# Reading a nanobody's interface with a Rieske domain protein

The target is a Rieske domain-containing protein from Hyphomicrobiales. The site is a largely hydrophobic patch where several strands meet a helix near the C-terminus, and the binder is a 124-residue nanobody.

Target sequence: MTMIDRPWIGIGRIEDIPQLGARRIEAGYMTIGLFRTAGDEVFAIEDKCPHKGGPLSQGIVHDGCVTCPLHNMVISLTTGETQGPDEGTVRTFRTRIQDGEIQLSGEDLAAAANAVRAA

Starting nanobody: EVQLVESGGGLVQPGGSLRLSCAASGFWVVFLSVGWFRQAPGQEREFVALIEGVGGSTDYSDSAKGRFTISRDNAKNTVYLQMNSLKPEDTGVYFCAAVYYRTGVREPEEFDYWGQGTQVTVSS

Predicted complex (target, then binder):
Amino acid sequence: MTMIDRPWIGIGRIEDIPQLGARRIEAGYMTIGLFRTAGDEVFAIEDKCPHKGGPLSQGIVHDGCVTCPLHNMVISLTTGETQGPDEGTVRTFRTRIQDGEIQLSGEDLAAAANAVRAA
Amino acid sequence: EVQLVESGGGLVQPGGSLRLSCAASGFWVVFLSVGWFRQAPGQEREFVALIEGVGGSTDYSDSAKGRFTISRDNAKNTVYLQMNSLKPEDTGVYFCAAVYYRTGVREPEEFDYWGQGTQVTVSS
Repeated sequence: MTMIDRPWIGIGRIEDIPQLGARRIEAGYMTIGLFRTAGDEVFAIEDKCPHKGGPLSQGIVHDGCVTCPLHNMVISLTTGETQGPDEGTVRTFRTRIQDGEIQLSGEDLAAAANAVRAA
Repeated sequence: EVQLVESGGGLVQPGGSLRLSCAASGFWVVFLSVGWFRQAPGQEREFVALIEGVGGSTDYSDSAKGRFTISRDNAKNTVYLQMNSLKPEDTGVYFCAAVYYRTGVREPEEFDYWGQGTQVTVSS
């Protein structure tokens, strides 16, 4: 018997995120950043820079990336990987937009919740 | 799988207060819409209060407005219902219910996960 599936989860409207800006969701022990590009794509990644934990949501959004405000580390919004010589990754969450609603993968949210609990 | 456990029910005099707790596990409560429902003997389960996921917008039944407050503590993964100015007609079993976040969810059949309920009795 199939349990309730983890569908795509609505988290807000694209209009609530400024272009080239971000919003954050405080989910307890993890903060998720939502980033809107100039082309109105929205990406979701953990709001914690790999180097020293700086809030990526306060950084500069550019060219599908965000630059950390504390140490200028550049993070790809698509992959969560640092760009250039630095190393590190940031957890990403699959996103989609339907009729102006931003939705996150319930599967990815569940996986993140399990990882935090196990740590 | 989301699991919900209610607590905080009890016996109280008219005019009294209670705070109900709904402890969630298995998923982040911030990504759930969580509602409180109540059921008196011989009656259908009725909507009391809702807190939506993410931004935390709230909604209340007419009977709860001004007396009850729903709130969420994401760090404790818990939703609360503060009930003030309790009346005998508030007596019933109170259920916490959850569904993956969506707006305007008020009917029992729209919720996928339910707790076992906690008894609230208001009598002189």

Nothing here is measured in a lab: every structure and every outcome comes from computer prediction. Numbering runs sequentially along each chain and follows no antibody scheme. Each step makes one or two substitutions in the working design, meaning the best nanobody so far, and is compared with it. Only improvements are carried forward.

## CDR1 beside the target's helix

Step 1 combines G26L with W28F and comes out far behind in the prediction. The binder's Trp28 starts out against target Ala27, Met30, Ala112 and Ala113, while its Gly26 only grazes target Arg117. The variant cannot be placed reliably. A smaller ring may cover less of the patch, or the loop may need glycine's flexibility, but the pair cannot separate these effects.

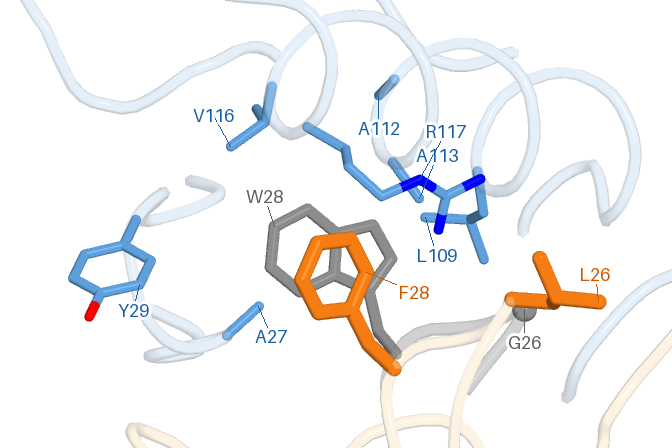
G26L and W28F overlaid on the earlier pose near target Ala27, Ala113 and Arg117, with old side chains gray, new ones orange and target residues blue. In every panel, a dashed line is a polar contact in that particular model; the description keeps to bonds found in a majority of the models.

Step 2, W28L alone, is predicted to diminish binding. Leucine keeps the position hydrophobic, yet no dependable pose emerges. It is probably too small to span from target Met30 to the helix as the indole does.

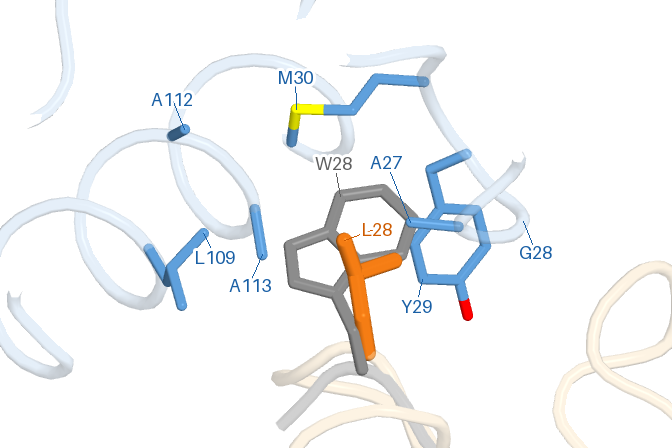
W28L among target Ala27, Met30, Leu109, Ala112 and Ala113.

In step 3, W28K with E52D is predicted to diminish binding sharply. The binder's Glu52 has no stable target contact, whereas lysine at 28 would bring a charge to a nonpolar surface. That makes lysine the likelier cause, though the changes come together and the variant's placement is uncertain.

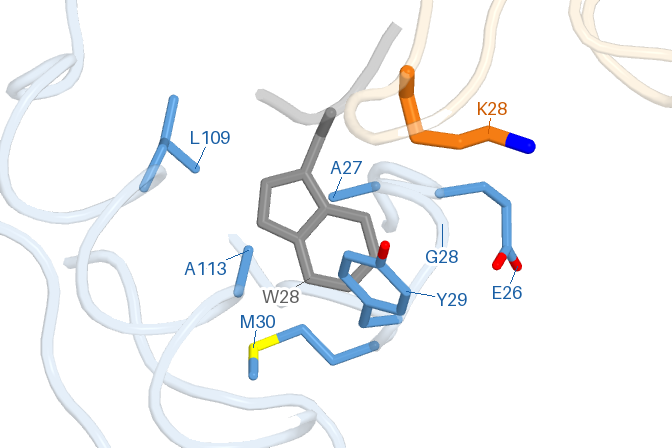
W28K near target Ala27, Tyr29, Met30 and Leu109.

## CDR2 and CDR3

Step 4, V54W, comes out about level in the prediction, so valine stays. The binder's Val54 touches target Ile11, and tryptophan extends that contact to Arg23, Arg24, Ile25 and Leu34. The binder's Val30 also reaches target Ile25. There seems to be room for a large ring here, but more contact does not automatically make a better design.

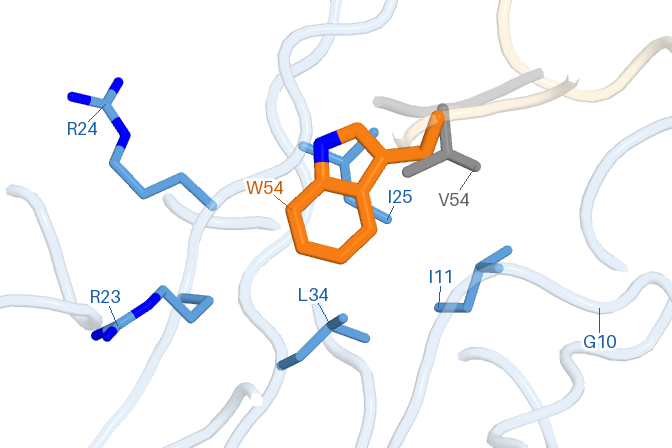
V54W beside target Ile11, Arg23, Arg24, Ile25 and Leu34.

With Y100K, step 5 falls far behind in the prediction. The binder's Tyr100 lies against target Pro7 and Ile9, and the lysine variant has no trustworthy placement. Aromatic rings sit well on proline, and a flexible, charged chain is probably a poor replacement.

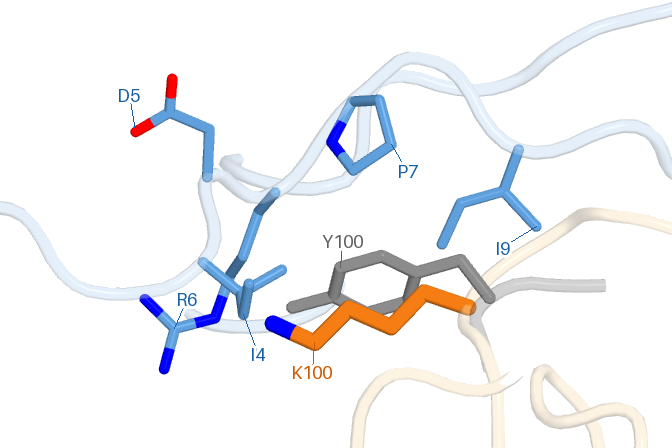
Y100K overlaid on the earlier pose, near target Arg6, Pro7 and Ile9.

Step 6 pairs D112S with Y113F and is predicted to boost binding. Neither binder position holds a stable contact with the target before or after, so direct contacts do not explain the gain. The pair removes a negative charge and a ring hydroxyl from CDR3, and neither change can be credited separately. Both join the working design.

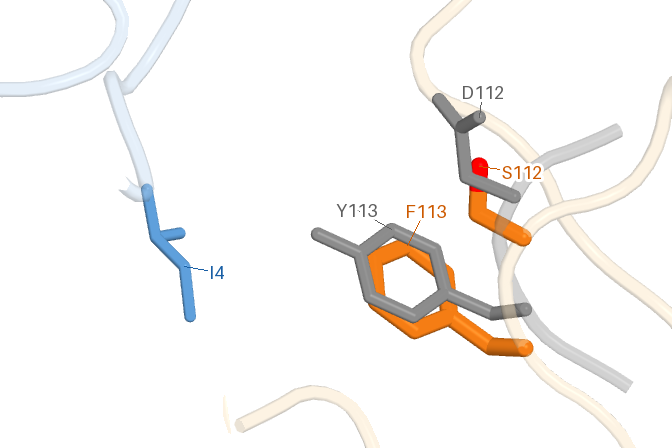
D112S and Y113F, with target Ile4.

## CDR1 across the strands and helix

Step 7, F27Y, is predicted to diminish binding greatly. The binder's Phe27 nestles among target Ile9, Leu109 and Ala110, and with tyrosine the complex is no longer well defined. The only addition is a hydroxyl, which suggests a spot too tight or too nonpolar to accept one.

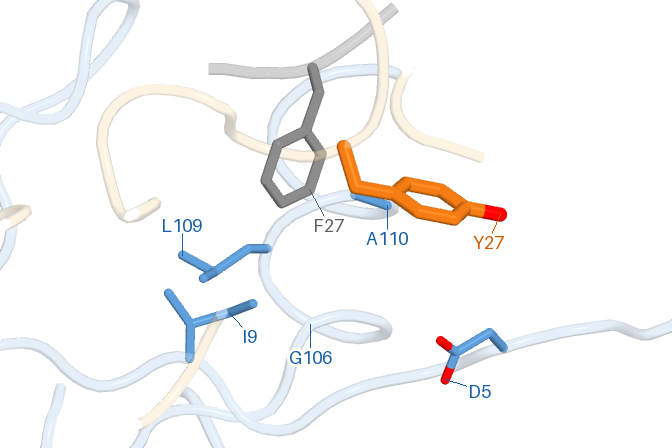
F27Y among target Ile9, Gly106, Leu109 and Ala110.

Step 8 makes W28K by itself and comes out far behind in the prediction. In the working design, Trp28 covers target Ala27, Tyr29, Met30, Leu109, Ala112 and Ala113, and hydrogen-bonds to the Leu109 backbone. With lysine, the nanobody adopts a different pose in which the new side chain merely brushes target Ile11. This substitution alone could therefore account for the loss in step 3.

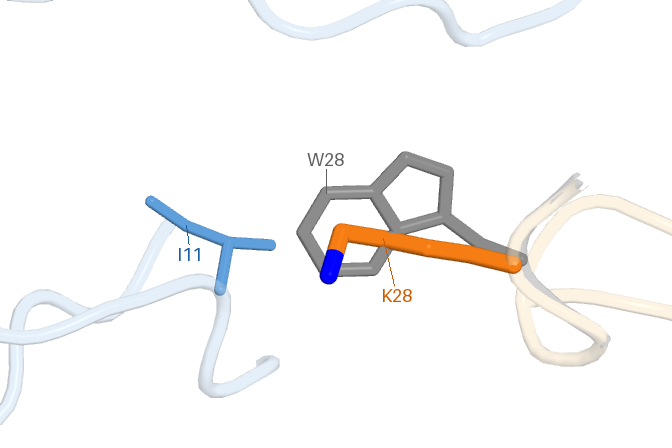
W28K near target Ile11, with the old binder overlaid on the new pose.

F31Y and Y101F, made together in step 9, are predicted to diminish binding severely. The binder's Phe31 sits at the heart of the patch, against target Ile9, Ile11, Ile25, Ala27, Ile32 and Leu109, while its Tyr101 rests on target Gly10. No reliable pose remains. Burying a hydroxyl at 31 without a partner would be costly, but removing the one at 101 may also matter.

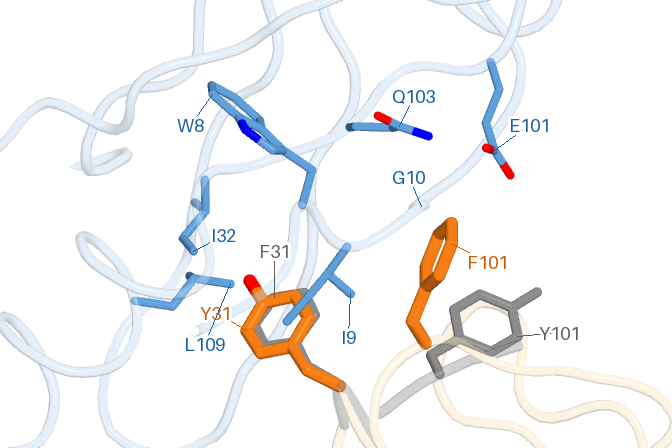
F31Y and Y101F overlaid on the earlier pose, near target Ile9, Gly10, Ile32 and Leu109.

## Around the target's N-terminal loop and strand

Step 10, V54W plus Y100L, lands far behind in the prediction. The working design has Val54 on target Ile11 and Tyr100 on target Pro7, but the variant's contacts are too uncertain to read. Since V54W makes little difference in step 4, suspicion falls on the leucine or on the combination.

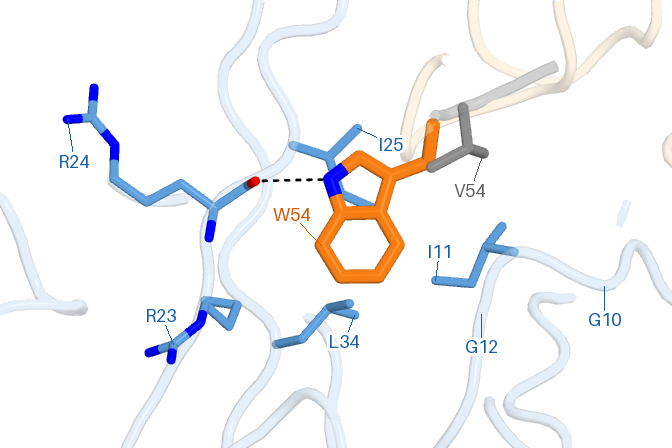
V54W near target Ile11, Arg23, Ile25 and Leu34.

In step 11, Y100I is predicted to diminish binding. Isoleucine touches target Ile9, whereas the tyrosine it replaces lies on target Pro7. A branched hydrophobic group can thus find a partner here, but it apparently does not reproduce what the flat ring offers.

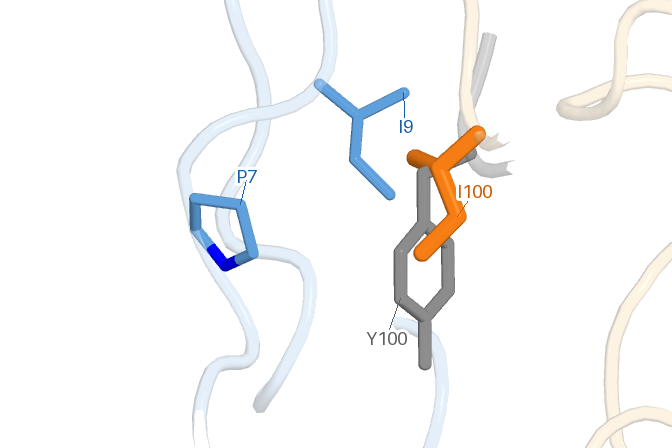
Y100I beside target Pro7 and Ile9.

Step 12 joins F27P to Y100I and comes out far behind in the prediction. The binder gives up both the ring on target Ile9, Leu109 and Ala110 and the ring on target Pro7, and it finds no convincing placement. The loss exceeds that from Y100I alone, so proline probably adds harm by shrinking the side chain or constraining CDR1.

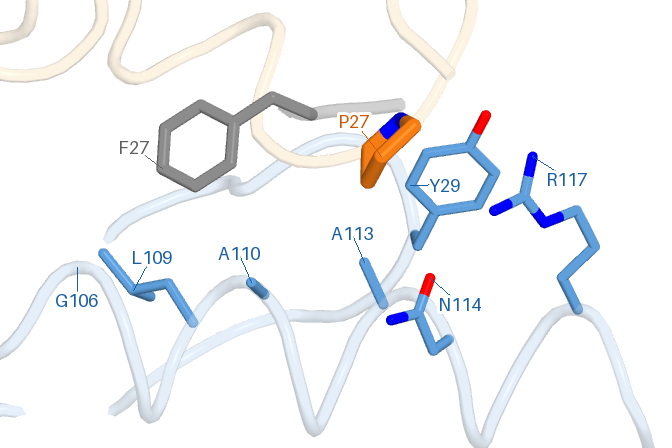
F27P near target Gly106, Leu109, Ala110 and Ala113.

Step 13 applies Y100K to the current working design and is predicted to diminish binding steeply. The ring on target Pro7 is removed and the pose becomes uncertain. The result matches step 5, so the CDR3 substitutions carried since then do not compensate.

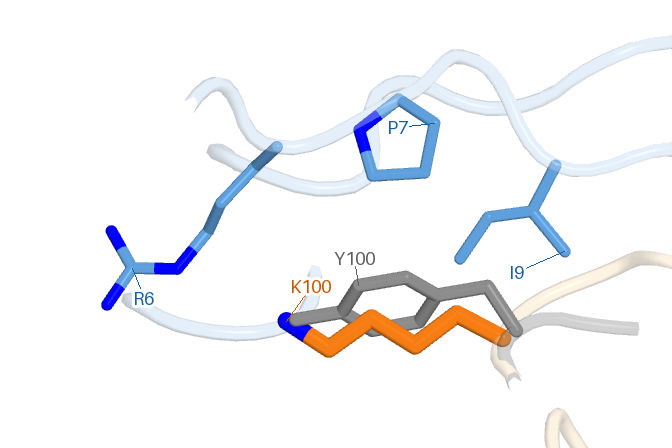
Y100K overlaid on the earlier pose, beside target Arg6, Pro7 and Ile9.

## CDR2 at the edge of the patch

Step 14, G55E, comes out ahead in the prediction. The binder's Gly55 has no lasting target contact, while glutamate forms a salt bridge with target Arg23, despite lying near the like charge of target Asp16. The binder's Tyr101 also picks up target Ile9. The attraction plausibly outweighs the repulsion, and Glu55 is carried forward.

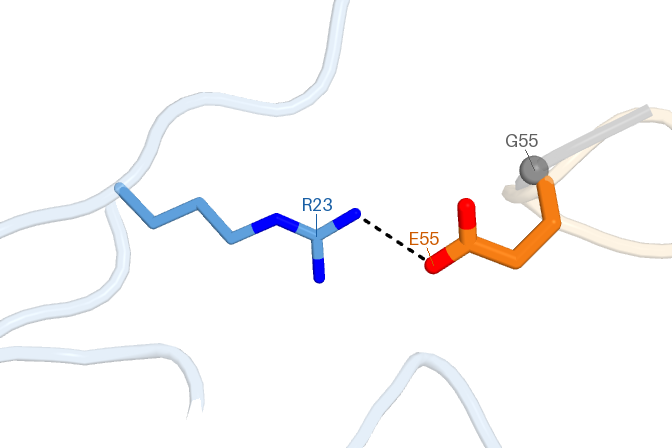
G55E with target Arg23.

S57R, in step 15, is predicted to boost binding and enters the working design. Neither serine nor arginine makes a consistent target contact, so any effect appears indirect. Elsewhere, the binder's Asn74 gains a backbone-to-backbone hydrogen bond with target Gly28. Its Tyr100 gains target Ile9 but loses packing and a hydrogen bond with target Arg6, and its Tyr101 lets go of target Ile9. These mixed shifts give no clear cause.

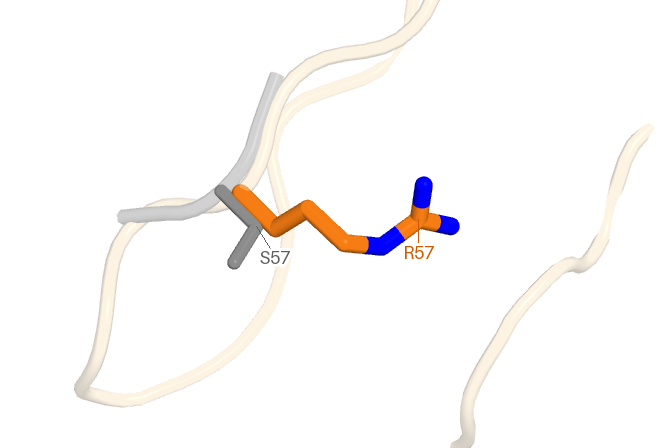
S57R, with no target residue close enough to draw.

## CDR1 at the centre of the patch

Step 16, F31R, comes out far behind in the prediction. The binder's Phe31 is surrounded by target isoleucines, Ala27 and Leu109, none of whose side chains can offset a buried charge. That probably explains why the arginine variant has no settled pose.

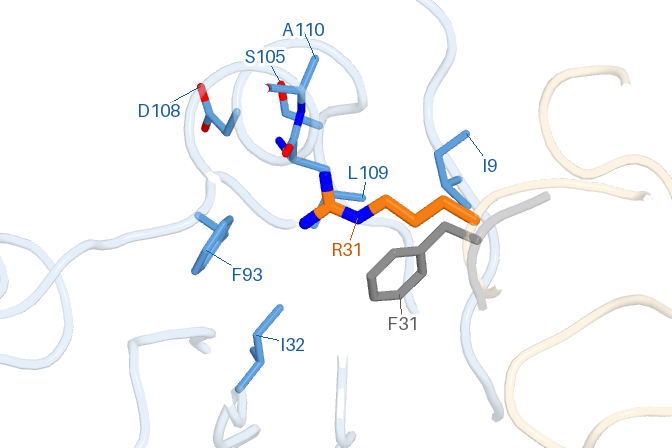
F31R overlaid on the earlier pose, near target Ile9, Ile32 and Leu109.

In step 17, F31L is predicted to diminish binding heavily. Leucine retains target Ile11 and Leu109 but loses Ile9, Ile25, Ala27 and Ile32. The binder's Phe27 also loses target Gly106, and its Asn74 loses the bond to target Gly28. Hydrophobicity alone seems insufficient here, and the ring's size and shape may help seat neighbouring residues.

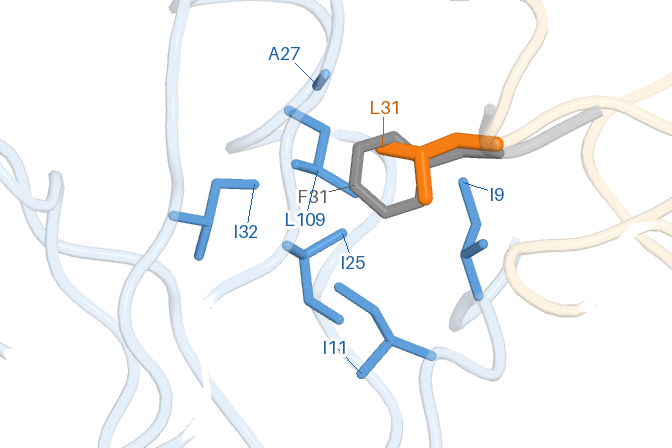
F31L among target Ile9, Ile11, Ile25, Ala27, Ile32 and Leu109.

## The whole interface

The best design carries G55E, S57R, D112S and Y113F, and comes out far ahead of the start in the prediction, with a confidently modelled interface.

Its sequence: EVQLVESGGGLVQPGGSLRLSCAASGFWVVFLSVGWFRQAPGQEREFVALIEGVEGRTDYSDSAKGRFTISRDNAKNTVYLQMNSLKPEDTGVYFCAAVYYRTGVREPEEFSFWGQGTQVTVSS

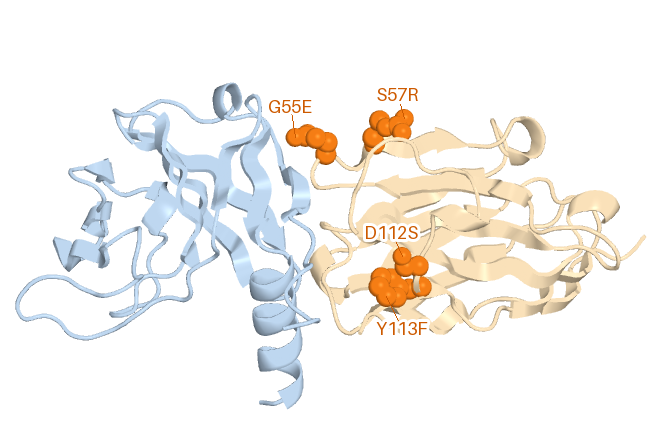
The whole complex, with the target pale blue, the binder pale orange and side chains that differ from the start as orange spheres.

For this target, the predictions favor an aromatic core in CDR1. The binder's Phe27 lies between target Ile9 and the helix, its Trp28 spans from target Ala27 and Met30 to that helix, and its Phe31 fills the isoleucine-rich centre. In CDR3, they favor tyrosine at 100, against target Pro7 and Ile9. The binder's Val30, Val54 and Tyr101 add surrounding contacts, and its framework Asn74 hydrogen-bonds to the target backbone.

The predicted gains lie outside that core. Glutamate is favored at binder position 55, although its salt bridge to target Arg23 does not persist in the best design's model. Arg57 and the Ser112 and Phe113 pair are favored without stable target contacts, while extra bulk at 54 brings no advantage. The changes to avoid, by these predictions, are positive charge at binder positions 28, 31 or 100, smaller aliphatic side chains in place of the core rings, and an added hydroxyl at 27 and possibly 31.